User: The target is a metallopeptidase family protein from Sinomonas, or possibly one domain of it.

Its sequence is: MPAILPGSRTRGERFEDWVLDSADRLQEIRGNELEGVEYVVEEIPPGLEQILREGGRPPQGSVTRPTREEPARITVYRRVVETEAPSASEAQDLVHDVVVEYTAALLNVAPETLDPYYRGYR

The starting minibinder, 87 residues long, is: VKEISRRLFELVLRILREFREERGGRRLSEEELDEIKDEAYRRAREEVEELARENGDPEEIEELMRRVAFMVPLLFAAEFEEEERRR

Here is the predicted structure of the unmutated complex.
Amino acid sequence: MPAILPGSRTRGERFEDWVLDSADRLQEIRGNELEGVEYVVEEIPPGLEQILREGGRPPQGSVTRPTREEPARITVYRRVVETEAPSASEAQDLVHDVVVEYTAALLNVAPETLDPYYRGYR
Amino acid sequence: VKEISRRLFELVLRILREFREERGGRRLSEEELDEIKDEAYRRAREEVEELARENGDPEEIEELMRRVAFMVPLLFAAEFEEEERRR
């Protein structure tokens, strides 16, 4: 009954595809450095209510450094990105910028190093 | 930005908690969920208009409503969206 029709994608699945497409592009550029890195989507960041209460801006993503037992992880927070995107059609571009920014943070490089078209300073 | 952000947060959270308590754990239809979002926005606007009048700057209403529009979907997701995909 709740089965998804073949070829049909929800908004969440499409968002996840955008994250994975961006990650694939970066892995083509920096393969060895990004080997094993997980890219995941979560709906909301931890501590959301506290951040909003204090007038802060919830994060669009986060970096989890690797441990002996867990690989590095880049998390993108779907609801934050969607709320900040000027339109649904522009959300895909924002997703790419977020993936680039947090991957760059993991590698301790400038985002422009990963993507020469990155425009994070507008 | 200072105390106004805290006041807006408390307003939105109060509205959503009231809706949650009215549910009593009862499952809501998709239409009821949309109605909750719409009602939260309407009630928030009434209070934002009052806040702008207290500050003597009615032109700030739209800026305050942009902050509310930012908070409502995020807090709604935290309070009501439980069945999304697994990680």
């Amino acid at each position: 009954m709740p089965a998804i029709l073949p070829g049909s994608r929800t908004r969440g699945e499409r968002f996840e595809d955008w994250v994975l497409d961006s990650a694939d592009r970066l892995q083509e550029i920096r393969g060895n450095e990004l080997e094993g890195v997980e890219y995941v989507v979560e709906e909301i960041p931890p501590g959301l209510e506290q951040i909003l209460r204090e007038g802060g801006r919830p994060p669009q993503g986060s970096v989890t450094r690797p441990t002996r037992e867990e690989p590095a992880r880049i998390t993108v927070y779907r609801r934050v990105v969607e709320t900040e995107a000027p339109s649904a059609s522009e959300a895909q571009d924002l997703v790419h910028d977020v993936v680039v920014e947090y991957t760059a943070a993991l590698l301790n490089v400038a985002p422009e190093t990963l993507d020469p078209y990155y425009r994070g300073y507008r | 930005v200072k105390e106004i952000s805290r006041r807006l947060f408390e307003l939105v959270l109060r509205i959503l908690r009231e809706f949650r308590e009215e549910r009593g754990g009862r499952r809501l239809s998709e239409e009821e969920l949309d109605e909750i979002k719409d009602e939260a926005y309407r009630r928030a606007r009434e209070e934002v208009e009052e806040l702008a009048r207290e500050n003597g700057d009615p032109e700030e209403i739209e800026e305050l409503m942009r902050r509310v529009a930012f908070m409502v979907p995020l807090l709604f997701a935290a309070e009501f969206e439980e069945e999304e995909r697994r990680r």

What site does it cover?

Expert: The site is a largely helical surface where the target's nonpolar L48, L52, P58 and V80 lie alongside T83 and the charged E43, E49, R53, R79 and E84. The binder's third helix lays F70, P73, L74, L75 and A77 across it, with E81 pairing with target R79. From the binder's first helix, R6, F9 and E10 meet target R53. All structures and binding effects here are model predictions and should not be taken as experimental results.

User: What does A77S do in the binder's third helix?

Expert: It ranks lower than the starting design, which is our baseline. Alanine rests against target R79, whereas serine forms a hydrogen bond with it. A polar group gives up water to enter an interface, and the new bond may not repay that cost.

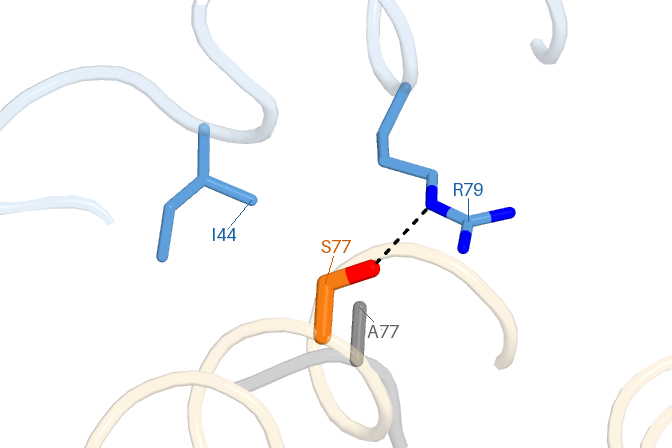
A77S is shown near target I44 and R79, with the old side chain gray, the new one orange and target residues blue. These views use one predicted model apiece and draw its polar contacts as dashes; the discussion ignores those that don't recur across predictions.

User: How does L74K+E84M fare?

Expert: This pair is predicted to be severely damaging, and no reliable binding pose emerges. Binder L74 normally nestles among target L48, L52, R79 and V80, while binder E84 has no consistent contact. A lysine charge among nonpolar groups, next to an arginine, is the likelier problem, though the trial does not separate the substitutions.

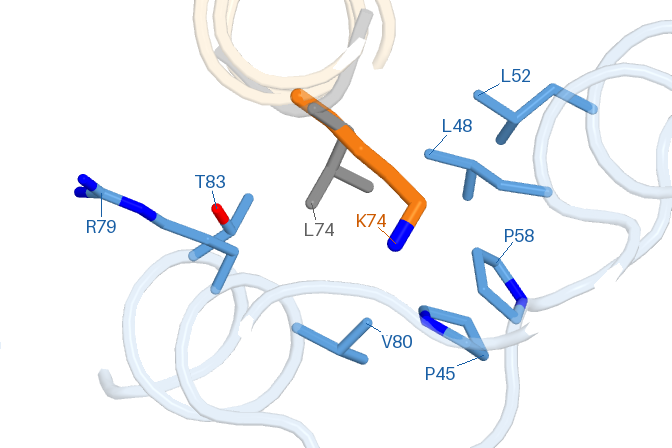
L74K is shown near target L48, L52, R79 and V80, with the variant laid onto the earlier design's pose.

User: And A77M?

Expert: It ranks worse than the baseline. Methionine leans on target R79 just as alanine does, so the extra length finds no new partner. Taken with the serine result, this suggests that the position suits a side chain that is both small and nonpolar.

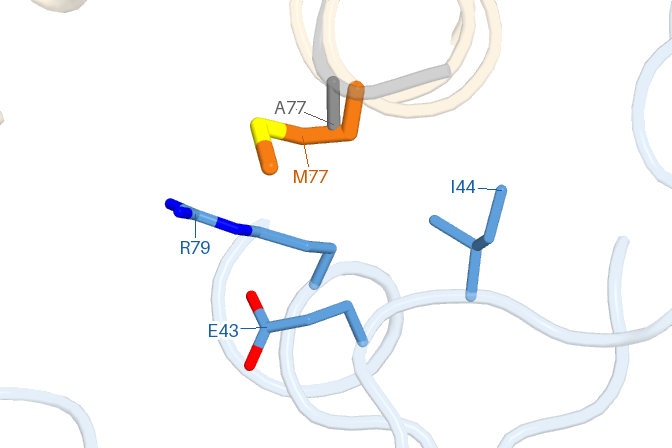
A77M is shown beside target E43, I44 and R79.

User: What happens with E10T+L74Y?

Expert: The variant ranks far lower, with no dependable pose. Threonine lacks the charge for binder E10's salt bridge to target R53, and tyrosine brings a rigid ring and a hydroxyl to the spot leucine fills. Either could contribute.

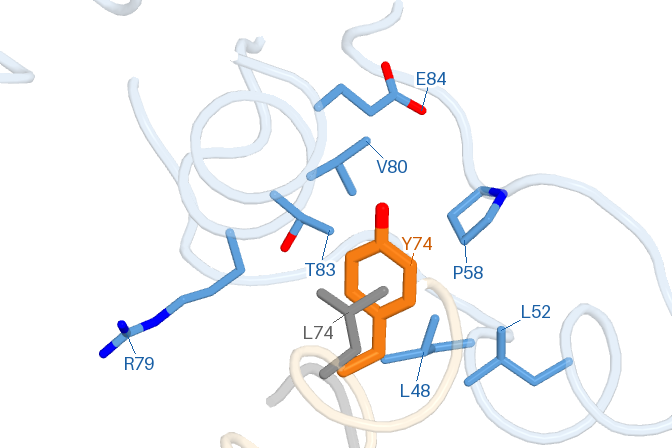
L74Y is shown among target L48, L52, R79, V80 and T83.

User: What about L74G?

Expert: This single substitution is predicted to be highly damaging, and the model cannot place the binder with confidence. Glycine removes the side chain that touches target L48, L52, R79 and V80, and it also tends to weaken helices. With nothing else changed, the trial shows how much the predicted complex depends on binder L74.

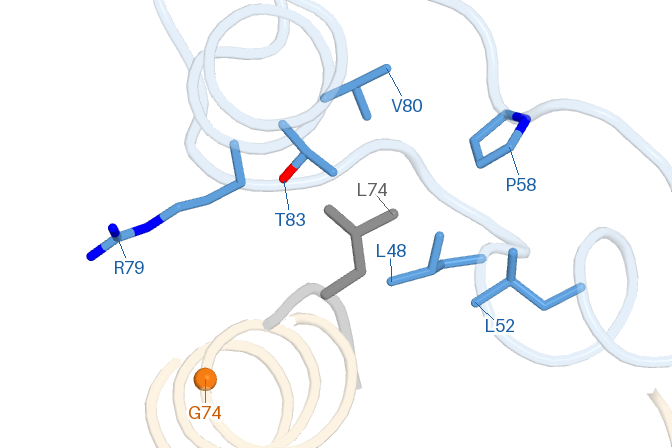
L74G is shown near target L48, L52, R79 and V80, with the variant laid onto the earlier design's pose.

User: How does R6Q+L74Y compare?

Expert: It ranks much worse, again without a trustworthy pose. In the baseline, binder R6 lies against target R53 despite their shared positive charge. Glutamine would remove that repulsion, yet the pair still fares badly. Tyrosine at binder position 74 is common to this trial and E10T+L74Y, making a poor fit of its ring the simplest inference.

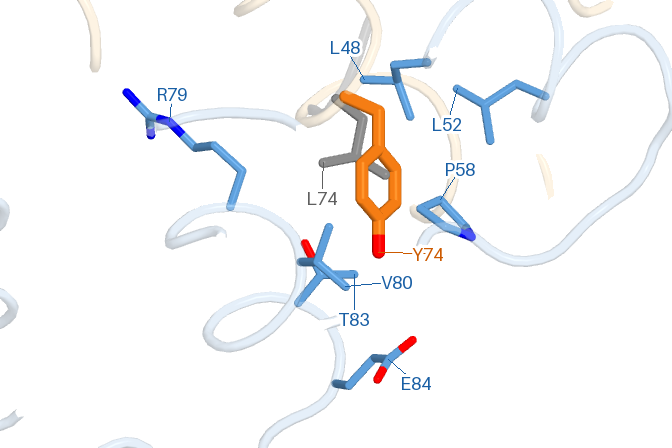
L74Y is shown with target L48, L52, P58, R79 and V80 around it.

User: What comes of E10L+F70H?

Expert: It ranks far below the baseline, and its pose is uncertain. Binder F70 normally spreads across target L52, P58, T83 and E84, and histidine offers a smaller, more polar ring. Leucine also cannot make binder E10's salt bridge to target R53, so the loss cannot be assigned to either substitution alone.

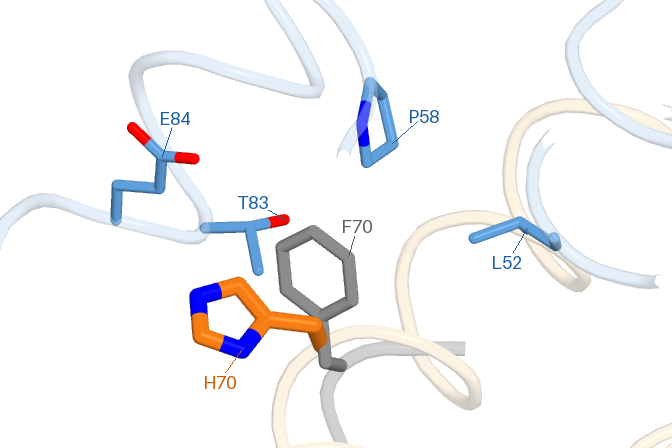
F70H is shown facing target L52, P58, T83 and E84.

User: What does L33E do in the binder's second helix?

Expert: It ranks far higher and becomes the new baseline. The leucine has no lasting contact with the target, but glutamate forms a salt bridge with target R79. Nearby, binder E30 now settles against target R11, making a salt bridge and a hydrogen bond to its backbone. The added negative charge probably helps draw the second helix toward these arginines, widening the interface.

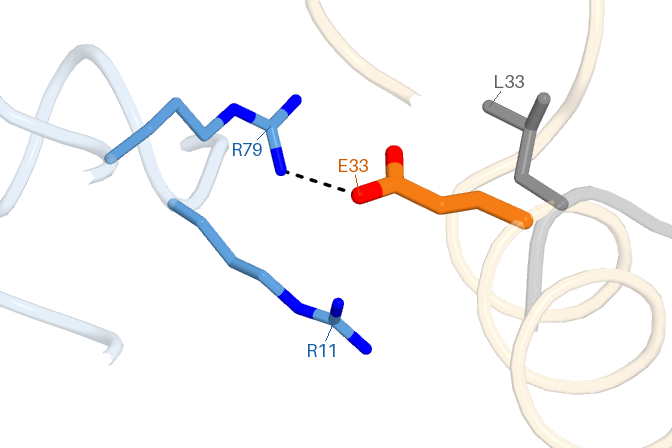
L33E is shown with target R11 and R79, with the old binder laid onto the new pose.

User: With L33E carried forward, how does S5A+F70L do?

Expert: The pair ranks lower. Binder position 5 only grazes the target as either serine or alanine. At position 70, leucine keeps target P58 but loses the ring's contacts with L52, T83 and E84. Binder R67 gains backbone hydrogen bonds to target L52 and G56, while binder R6 and E30 lose theirs to target R53 and R11. Reduced coverage at position 70 is a plausible cause, though it is not isolated here.

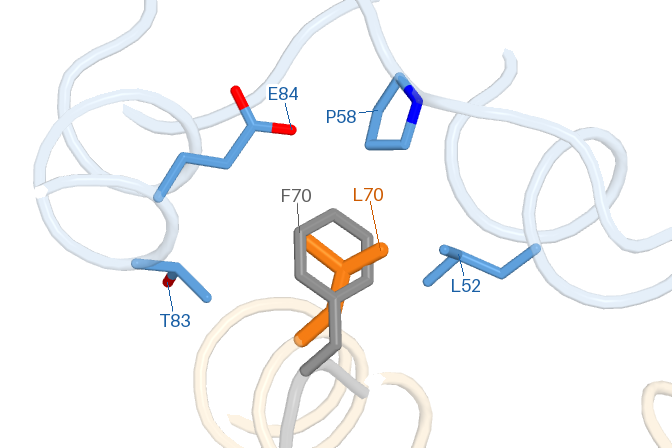
F70L is shown next to target L52, P58, T83 and E84.

User: What about E49R, in the binder's second helix?

Expert: A large drop puts it well below the baseline in rank. Neither side chain touches the target consistently, and the only contact lost is the backbone hydrogen bond between binder R6 and target R53. The contacts do not account for so large an effect, though reversing a charge could disturb the binder's own fold or its attraction to the target's arginines.

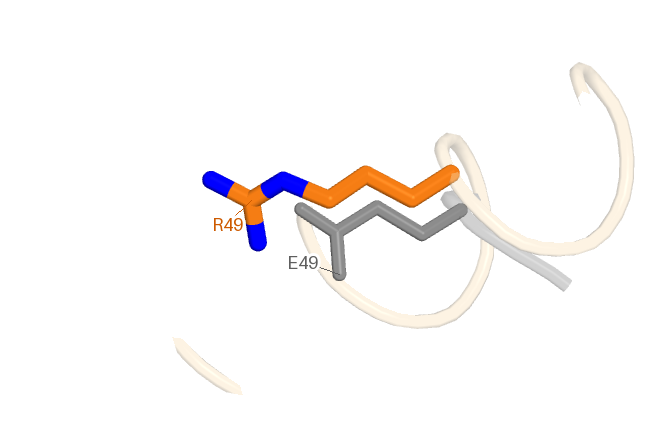
E49R is shown on the binder, with no target residue close enough to draw.

User: And R6G, in the first helix?

Expert: It is predicted to be damaging. Binder R6 lies along target R53, and their backbones share a hydrogen bond, whereas glycine hardly reaches that residue. Binder L75 picks up a contact with target E49, and like-charge pairings disappear both here and between binder K37 and target R11. The arginine's packing and helix support seem to outweigh its unfavorable charge.

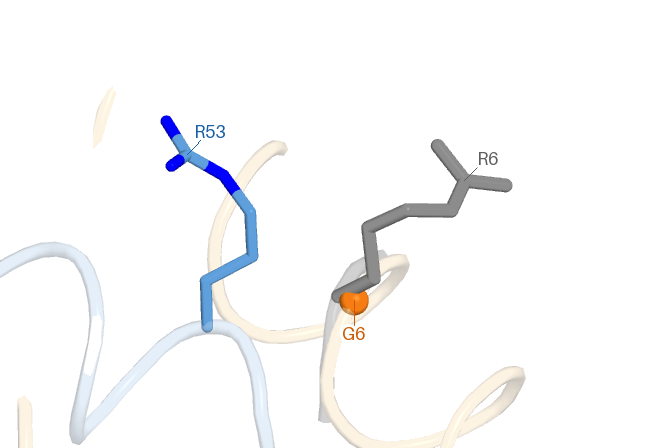
R6G is shown beside target R53.

User: What is the outcome for E81F+R85L?

Expert: These substitutions are predicted to be tolerated, ranking about level with the baseline, and are not carried forward. Binder E81 forms a salt bridge with target R79 but also sits near the negative target E43. Phenylalanine gives up both interactions and only brushes R79, so the effects may cancel. Binder position 85 has no stable contact before or after.

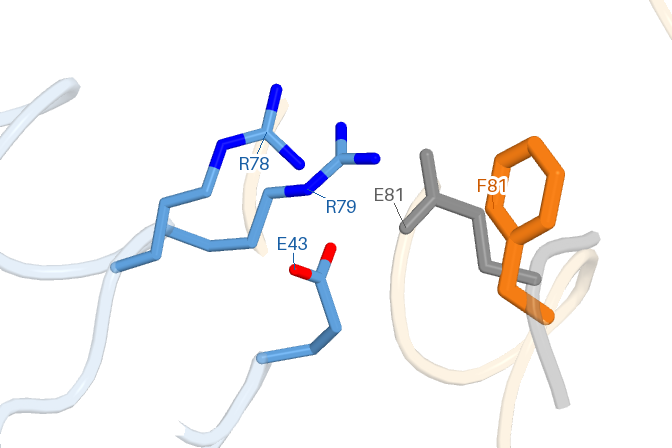
E81F is shown near target E43, R78 and R79.

User: How does E10W+P73T rank?

Expert: Much lower, with no convincing pose. Tryptophan replaces the binder's salt bridge partner for target R53 with a bulky neutral ring. Threonine replaces a proline that rests on target T83, and it may also reshape the binder's third helix. Their separate effects are unknown.

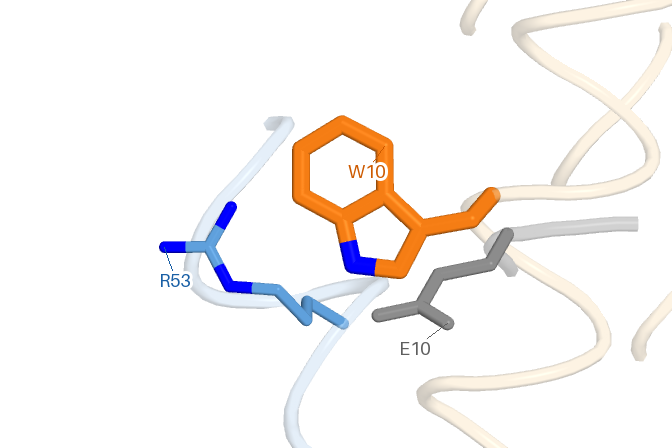
E10W is shown next to target R53.

User: What does F70Q do?

Expert: It ranks worse. Glutamine retains target T83 but loses the contacts that phenylalanine makes with L52, P58 and E84. This substitution stands alone, and it agrees with the histidine and leucine pairs in suggesting that a broad, nonpolar ring best covers this patch.

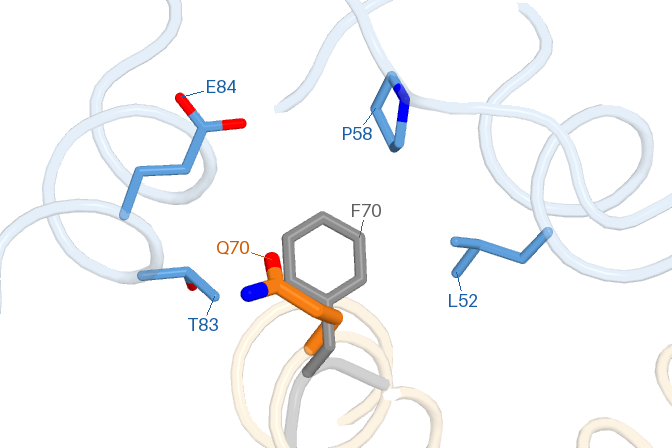
F70Q is shown opposite target L52, P58, T83 and E84.

User: And L51M, in the second helix?

Expert: Its rank is essentially unchanged, so the baseline stays. Neither leucine nor the similarly nonpolar methionine engages the target consistently. The salt bridge from binder E10 to target R53 drops out without a clear penalty, which suggests that this bridge is dispensable.

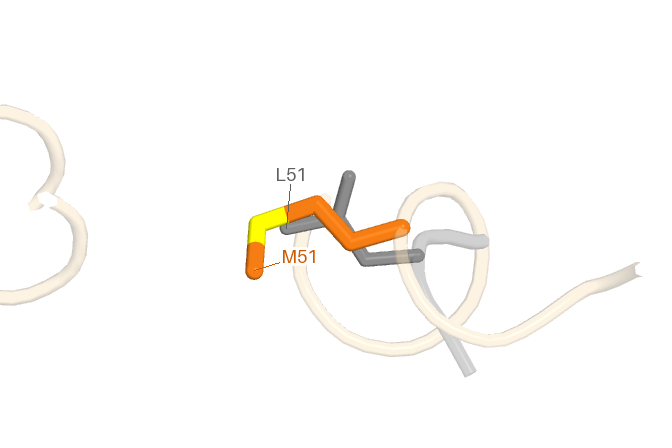
L51M is shown on the binder, with no target residue near enough to draw.

User: What happens with L75I?

Expert: It is predicted to be tolerated, with no real gain, and is not kept. Leucine presses on target L52, while isoleucine only skims target E49 and L52. Binder L74 and E79 gain contacts with target T83 and E49, respectively. Binder E33 loses its salt bridge to target R79, and binder K37 no longer sits near the like-charged target R11. These shifts may offset one another.

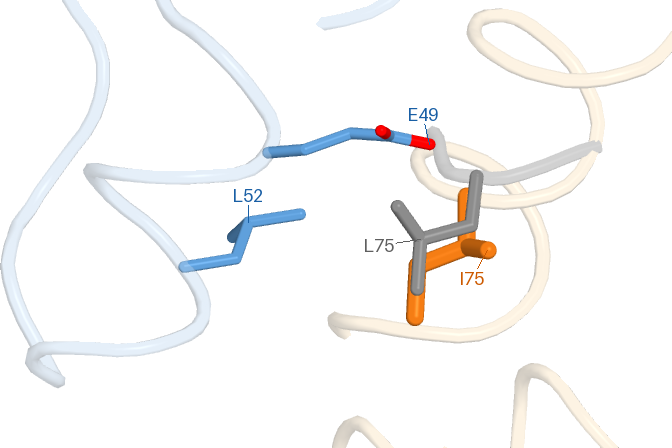
L75I is shown alongside target E49 and L52.

User: How about F9Y+E81D?

Expert: The pair ranks about the same, leaving the baseline in place. Tyrosine keeps binder F9's contacts with target E49 and R53 but loses L52. The shorter aspartate loses both the attraction to target R79 and the repulsion from target E43. Around target R53, binder E10's salt bridge and binder R6's charge repulsion also disappear. Favorable and unfavorable interactions go together, which could explain the even result.

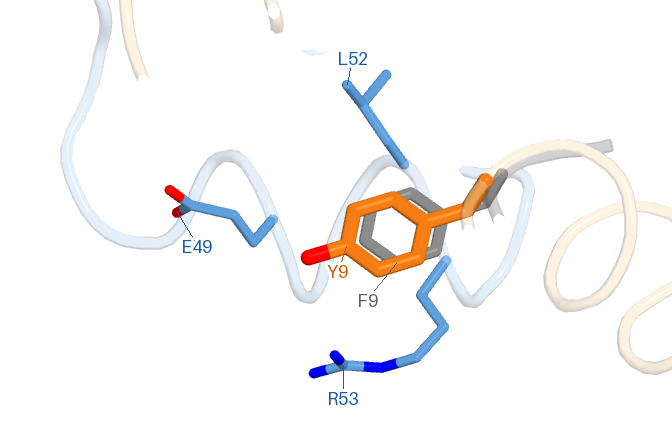
F9Y is shown with target E49, L52 and R53.

User: What does R6F+F70L give?

Expert: A lower rank than the baseline. Phenylalanine at binder position 6 still lies on target R53, without the repulsion or the backbone hydrogen bond. Leucine at position 70 makes only glancing contact with target L52, P58, T83 and E84. Binder R67 gains contacts at target G55 and G56, but binder F9 loses target E49, and binder E30 loses its backbone bond to target R11. The pattern again points to the missing ring at position 70, though R6F may contribute.

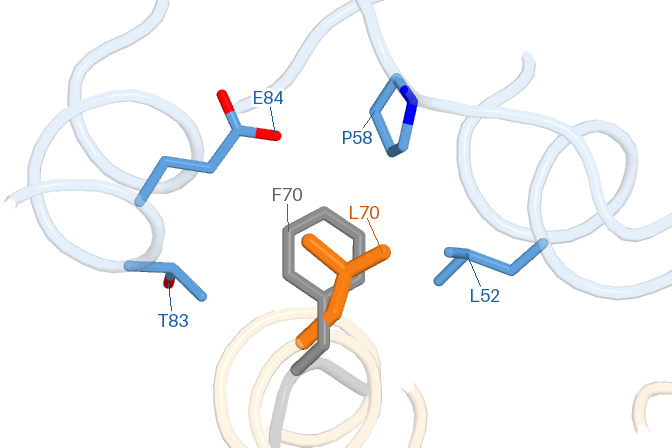
F70L is shown near target L52, P58, T83 and E84.

User: What about V1S+E21A?

Expert: The pair is predicted to be advantageous and becomes the baseline. Neither the binder's first residue nor position 21 in its first helix has a steady target contact, before or after. Farther away, binder E82 now rests against target I44. Alanine favors helices, so an indirect effect on the fold is possible, but the contacts do not explain the gain or show which substitution supplies it.

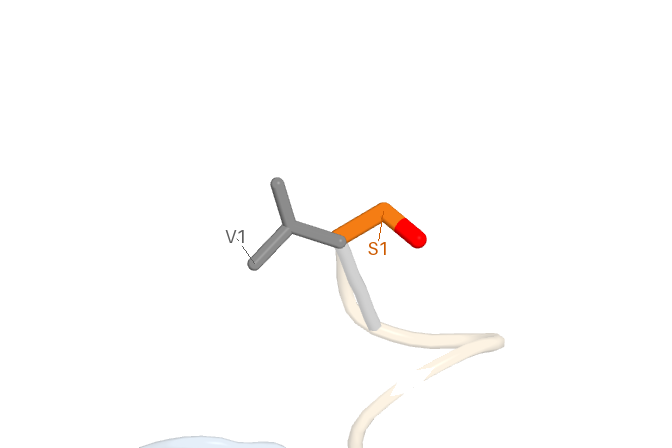
V1S is shown on the binder, with no target residue within drawing range.

User: Which design is best overall?

Expert: The design carrying V1S+E21A+L33E ranks far higher than the start and has a confidently predicted interface.

Its sequence is: SKEISRRLFELVLRILREFRAERGGRRLSEEEEDEIKDEAYRRAREEVEELARENGDPEEIEELMRRVAFMVPLLFAAEFEEEERRR

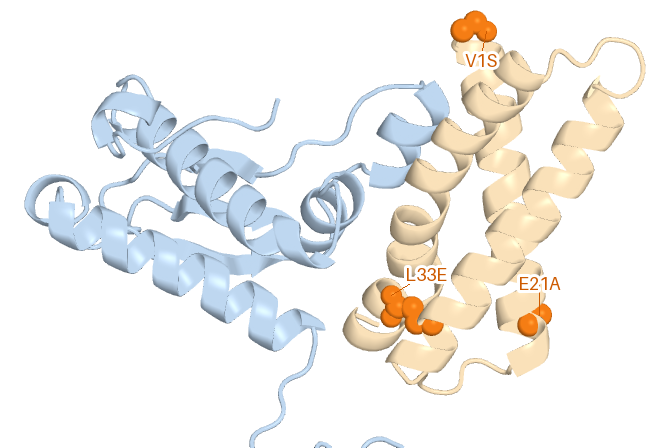
The whole final complex is shown with the target pale blue, the binder pale orange and the side chains that differ from the start as orange spheres.

User: What does this target want from a binder?

Expert: The predictions favor a nonpolar center on the binder's third helix. Leucine at position 74 fits among target L48, L52, R79 and V80, and phenylalanine at 70 covers target L52, P58, T83 and E84. Beside them, a small alanine suits position 77, P73 rests on target T83, and position 75 accepts leucine or isoleucine.

Around that center, the predictions favor acidic side chains facing the target's arginines. Binder E33 pairs with target R79 and gives the largest gain, while binder E30 and D34 pair with target R11 in the final design. On the first helix, arginine at position 6 and an aromatic ring at 9 lie against target R53. Binder position 81 is more forgiving, perhaps because it faces both target charges.

The predictions argue against glycine at binder positions 6 and 74, serine or methionine at 77, glutamine at 70 and arginine at 49, even though that position makes no steady contact. On the evidence of paired substitutions, they also disfavor lysine or tyrosine at 74 and histidine or leucine at 70.